The target is an NADPH-dependent FMN reductase-like domain-containing protein from Paracoccaceae.

Target sequence: MSPTGGVSPRFRLCRKSIMTTIAIISAGTRTPSQSSALAGCFADRLQGSASSPQPHLIELRTLATSILLATLTGESDTGLRNALQCLQQADAMIMVTPLHNGSYSGLFKMFVDPIEPDAIRSKPVLLAASGGTTRASLALDGPVRSLFGCLRALVAPTVVLATPADWAGPGTPGPELGDRIARASDEIAALIGGLTP

Starting nanobody, numbered sequentially along the chain: QVQLVESGGGLVQAGGSLRLSCAASGFTLSDYASRWYRQAPGKEREWVAAITSLRGSTYYADSVKGRFTISRDNAKNTVYLQMNSLKPEDTAVYYCNVTEVRNIPPFENYWGQGTQVTVSA

All structures and binding effects here are computed, and would need experiments to confirm them.

## Trial 1

E100D+N109Y is predicted to be a large loss for binding. In CDR3, Y109 rests against target M19 and Q54, where asparagine only grazed M19, while D100 stays peripheral. However, the binder shifts, losing the backbone hydrogen bond between its N103 and target L57. The starting design remains the running best.

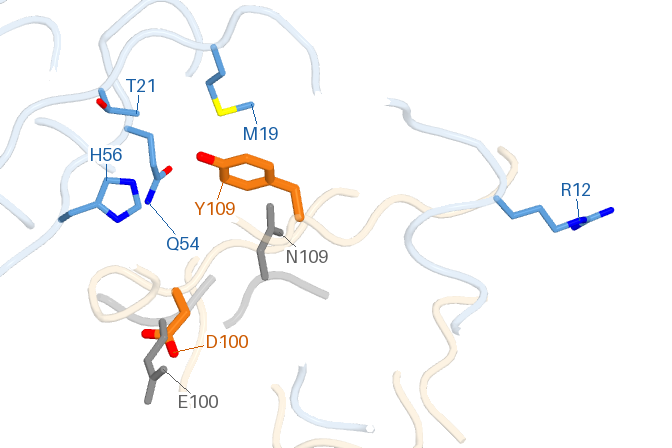
E100D+N109Y near target M19, Q54 and H56, with old side chains gray, new ones orange and target residues blue. Each close-up shows one of several predicted models, with close polar atoms joined by dashes; the text goes by what most predictions agree on, which may be fewer bonds.

## Trial 2

If the binder takes on I104G+P105Y, its engagement with the target will likely be severely impaired. In CDR3, I104 lay against target T62, L63 and G79, and P105 against I58, N82, A83 and C86. The variant has no reliable pose, plausibly because it removes a hydrophobic side chain and loosens the loop.

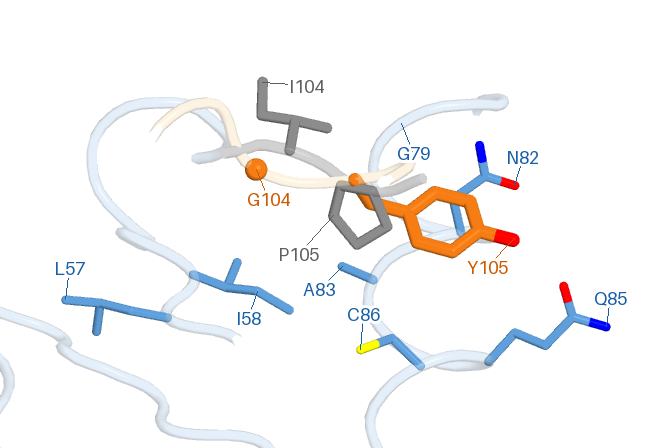
I104G+P105Y overlaid on the earlier pose, near target I58, G79, N82 and C86.

## Trial 3

On the matter of I51Y+N97H, predicted binding improves. In CDR3, H97 reaches target M19, where asparagine had no steady partner. CDR2 position 51 still only brushes target Q47. The binder's unchanged R35 also gains contacts with target Q47 and S52, so the benefit may be indirect. Both swaps enter the running best.

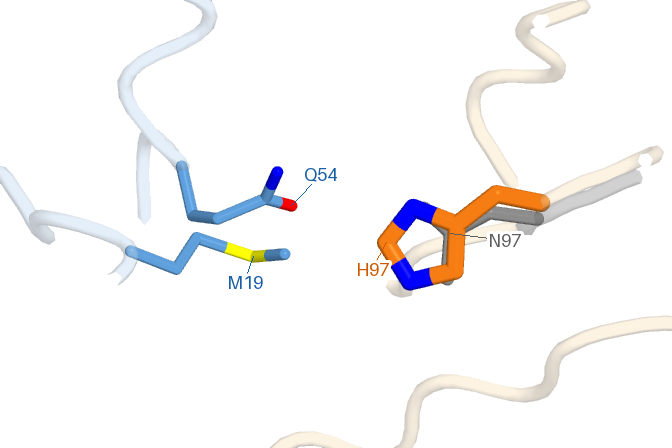
N97H beside target M19 and Q54.

## Trial 4

All told, the L54E+F107H variant is expected to bind more weakly. In CDR2, E54 keeps leucine's contact with target G40 and adds a backbone hydrogen bond to D44. In CDR3, F107 lay against target H56, I58 and C86, but H107 makes no lasting contact and the pose moves. The smaller, more polar ring probably suits that patch poorly.

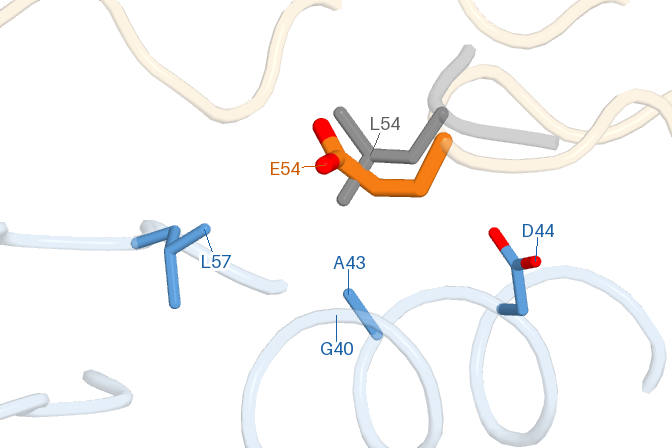
L54E near target G40, A43 and D44.

## Trial 5

T52R+R55N is a large predicted loss, and leaves no dependable pose. Both CDR2 residues hydrogen-bonded to target D44 and sat against it, with T52 also touching Q47. Although arginine complements an aspartate's charge, it may be too long to replace a threonine nestled so close.

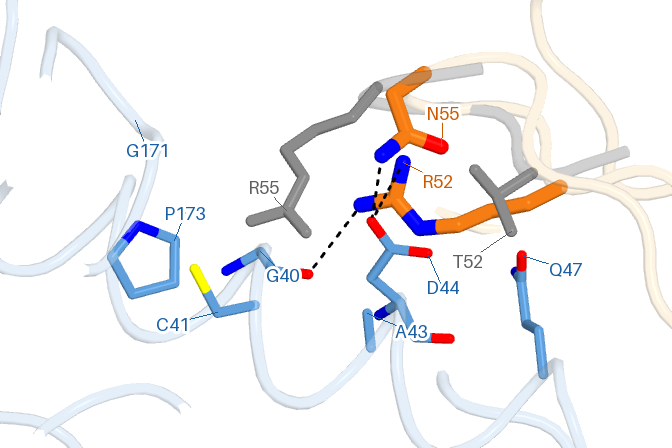
T52R+R55N around target D44 and Q47.

## Trial 6

With R55K+E100R, engagement will likely be much impaired. K55 preserves the contacts with target D44 and adds a hydrogen bond to the G171 backbone, while R100 only skims target Q54. The binder shifts, its R102 leaving target L57 and E59 and its R35 losing a hydrogen bond to target P53. These distant losses may outweigh the local gain.

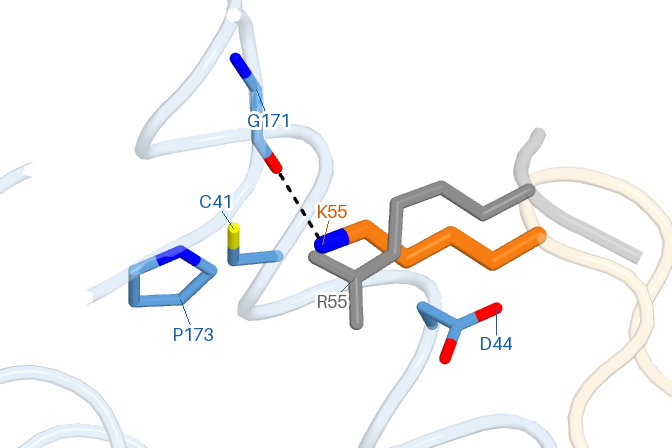
R55K near target D44 and G171.

## Trial 7

Under H97N+I104V, modelled binding suffers. N97 gives up the contact with target M19. V104, one carbon shorter than isoleucine, hardly reaches target T62, L63 and G79. This suggests that position 104 needs a longer hydrophobic side chain, although the two effects cannot be separated.

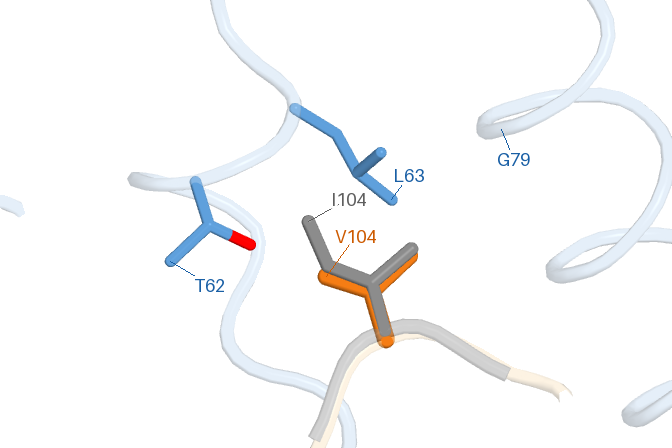
I104V facing target T62, L63 and G79.

## Trial 8

Overall, the R55S+G56S+T99I+P105K variant is predicted to bind far more weakly. It shortens R55, which lay against target D44, and enlarges neighboring G56. It also removes T99's hydrogen bond to target Q54 and puts a charge where P105 met target I58, A83 and C86. No credible pose emerges, and no single swap can be blamed.

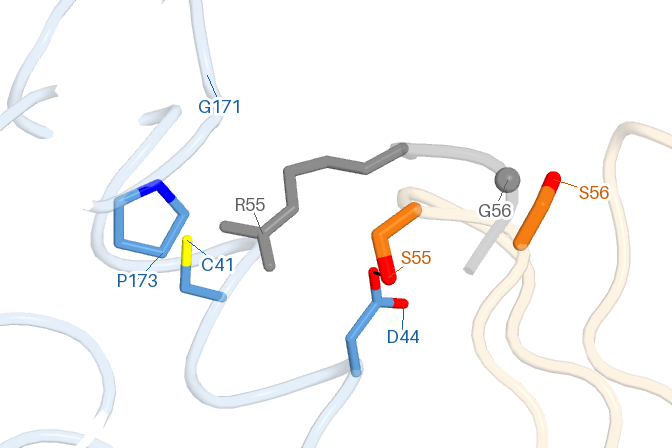
R55S+G56S near target D44 and G171.

## Trial 9

A33Q+F107Y is a large computed loss for binding. In CDR1, Q33 retains alanine's contact with target Q47 and adds a hydrogen bond to Q54. Y107 keeps target H56 and C86 but loses I58, and the binder's R35 sheds contacts as the pose changes. Either the bulk at 33 or the hydroxyl at 107 could disturb a close fit.

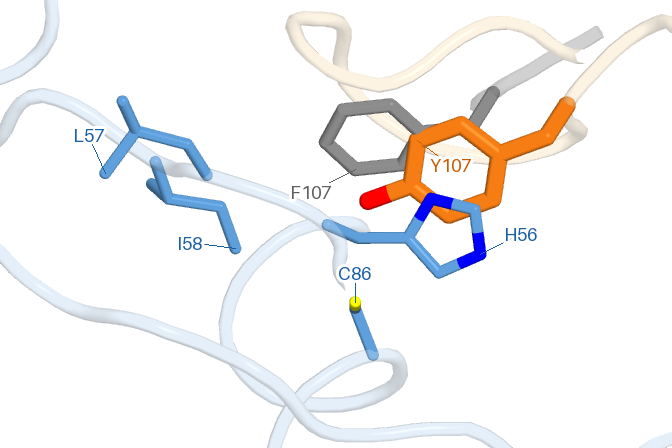
F107Y beside target H56, I58 and C86.

## Trial 10

If the binder adopts V101T+P106R, its engagement will likely be enhanced. In CDR3, T101 keeps valine's backbone pairing with target L57, and adds a hydrogen bond to Q47 and packing against P55. Threonine has valine's shape but carries a hydroxyl, which suits a neighboring glutamine.

R106 has no steady partner, and proline only grazed target N82. The pose also adjusts, with binder E100 gaining a backbone hydrogen bond to target Q54. T101 offers the more direct explanation, but neither swap is isolated. Both join the running best.

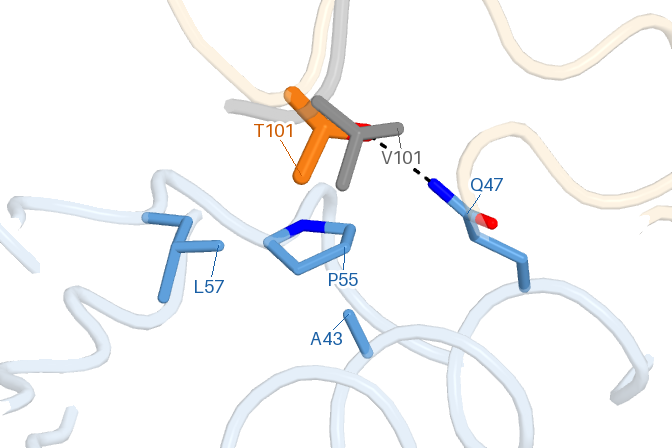
V101T among target Q47, P55 and L57.

## Trial 11

As for A33V+H97N, predicted binding suffers badly, with no trustworthy pose. A33 sat against target Q47, and H97 against target M19. Valine, like glutamine before it, enlarges position 33, so space there may be limited, though the second swap clouds that reading.

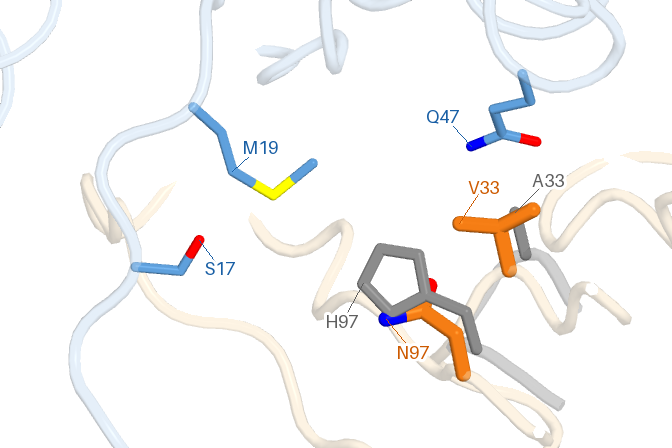
A33V+H97N near target M19 and Q47.

## Trial 12

All told, the S53T+Y59M variant is expected to bind much more weakly. In CDR2, S53 hydrogen-bonded to target Q47 through both backbone and side chain, while Y59 bonded to target D44 and covered G48. The variant finds no settled pose. Methionine lacks tyrosine's hydroxyl, and threonine's extra methyl may crowd Q47.

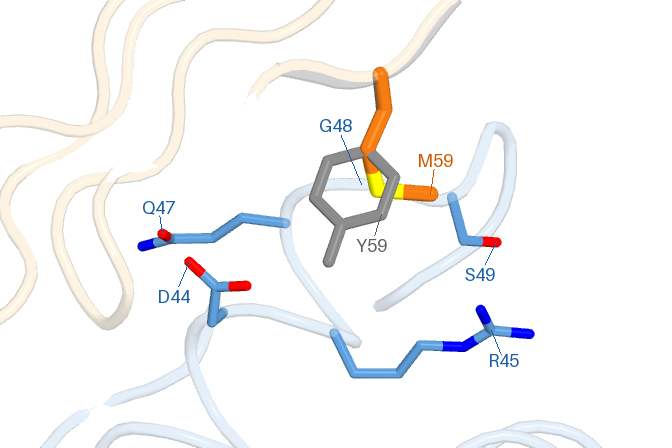
Y59M overlaid on the earlier pose, near target D44 and G48.

## Trial 13

S53D+H97V is predicted to be a large loss, again without a reliable pose. The swaps replace the residues touching target Q47 and M19, respectively. Aspartate cannot donate a hydrogen bond as serine's hydroxyl does, and both replacements so far at 53 are larger, hinting that serine's compactness matters.

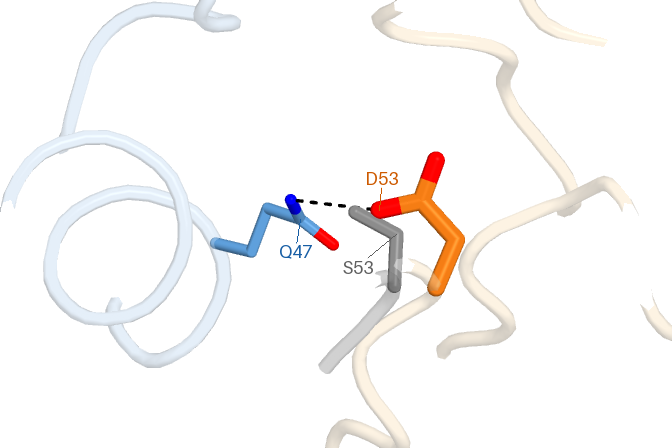
S53D beside target Q47.

## Trial 14

Given H97N+T99F+R102Y+I104L, engagement will likely be enhanced. F99 lays its ring against target Q47 and Q54, whereas threonine touched M19 and Q54. Aromatic faces can pack well on glutamine's flat amide. Y102 retains target L57 but gives up arginine's salt bridge to E59. L104 keeps the contacts that isoleucine has by now, with target I58, N82 and A83.

N97 only brushes target M19, so histidine is dispensable in this setting. Meanwhile, binder R35 trades its hydrogen bond to the target backbone at S49 for bonds at L46, S52 and P53. The swaps cannot be credited individually, and all enter the running best.

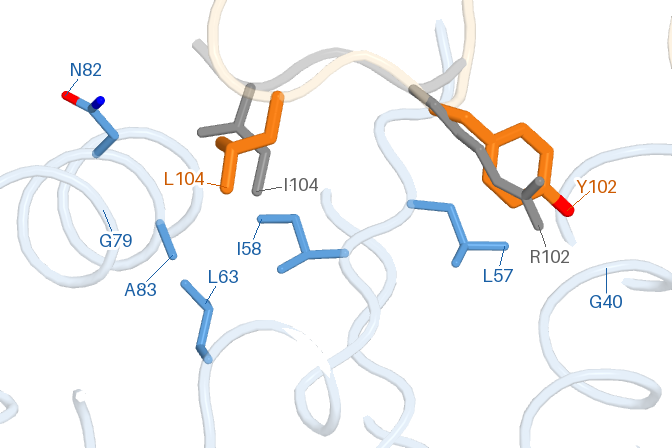
R102Y+I104L near target L57, I58, N82 and A83.

## Trial 15

In the case of T52Y+S53R+E100Q+F107T, computed binding suffers greatly, and no convincing pose remains. Bulky residues replace the small hydrogen-bonding pair at target D44 and Q47, and threonine removes the ring lying on target H56 and C86. Either change could be disruptive. E100 bonded to target Q54 through its backbone, which glutamine could in principle also do.

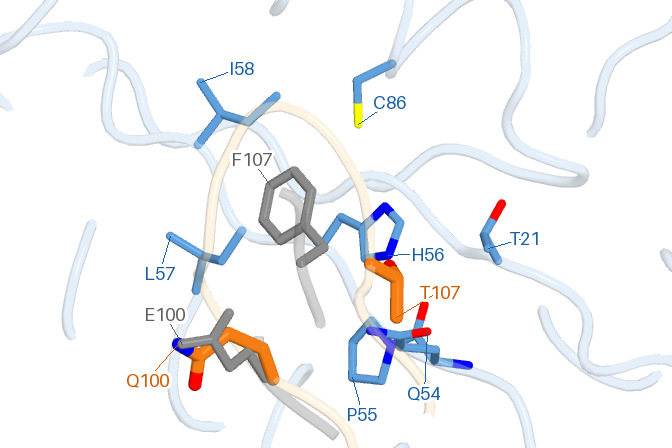
E100Q+F107T overlaid on the earlier pose, near target Q54, H56 and C86.

## What the target wants

The best design comes from trial 14 and is predicted to bind far better than the start. It carries I51Y+T99F+V101T+R102Y+I104L+P106R, with position 97 back to asparagine.

Final sequence: QVQLVESGGGLVQAGGSLRLSCAASGFTLSDYASRWYRQAPGKEREWVAAYTSLRGSTYYADSVKGRFTISRDNAKNTVYLQMNSLKPEDTAVYYCNVFETYNLPRFENYWGQGTQVTVSA

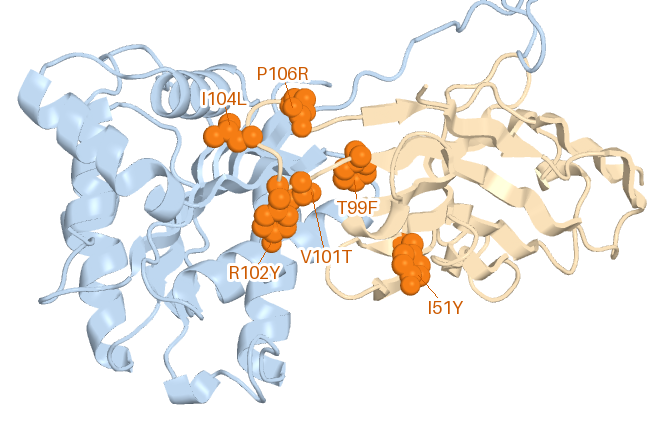
The final complex, with the target pale blue, the binder pale orange and changed side chains as orange spheres.

At the target helix bearing D44 and Q47, the predictions favor small hydroxyl side chains at binder positions 52, 53 and 57, supported by R55, Y59 and a compact A33. Binder R35 reaches the target backbone at the helix end and the following loop.

Along the target strand from Q54 to I58, they favor an aromatic ring at binder position 99 and threonine at 101, whose backbone pairs with target L57. Binder L104, P105 and F107 supply nonpolar surface against target H56, I58, N82, A83 and C86.

The predictions argue against enlarging binder positions 33, 52 or 53, shortening 104, or replacing P105 or F107, although all these changes were tested alongside others. They also caution against counting on a new hydrogen bond when the pose shifts and established contacts are lost.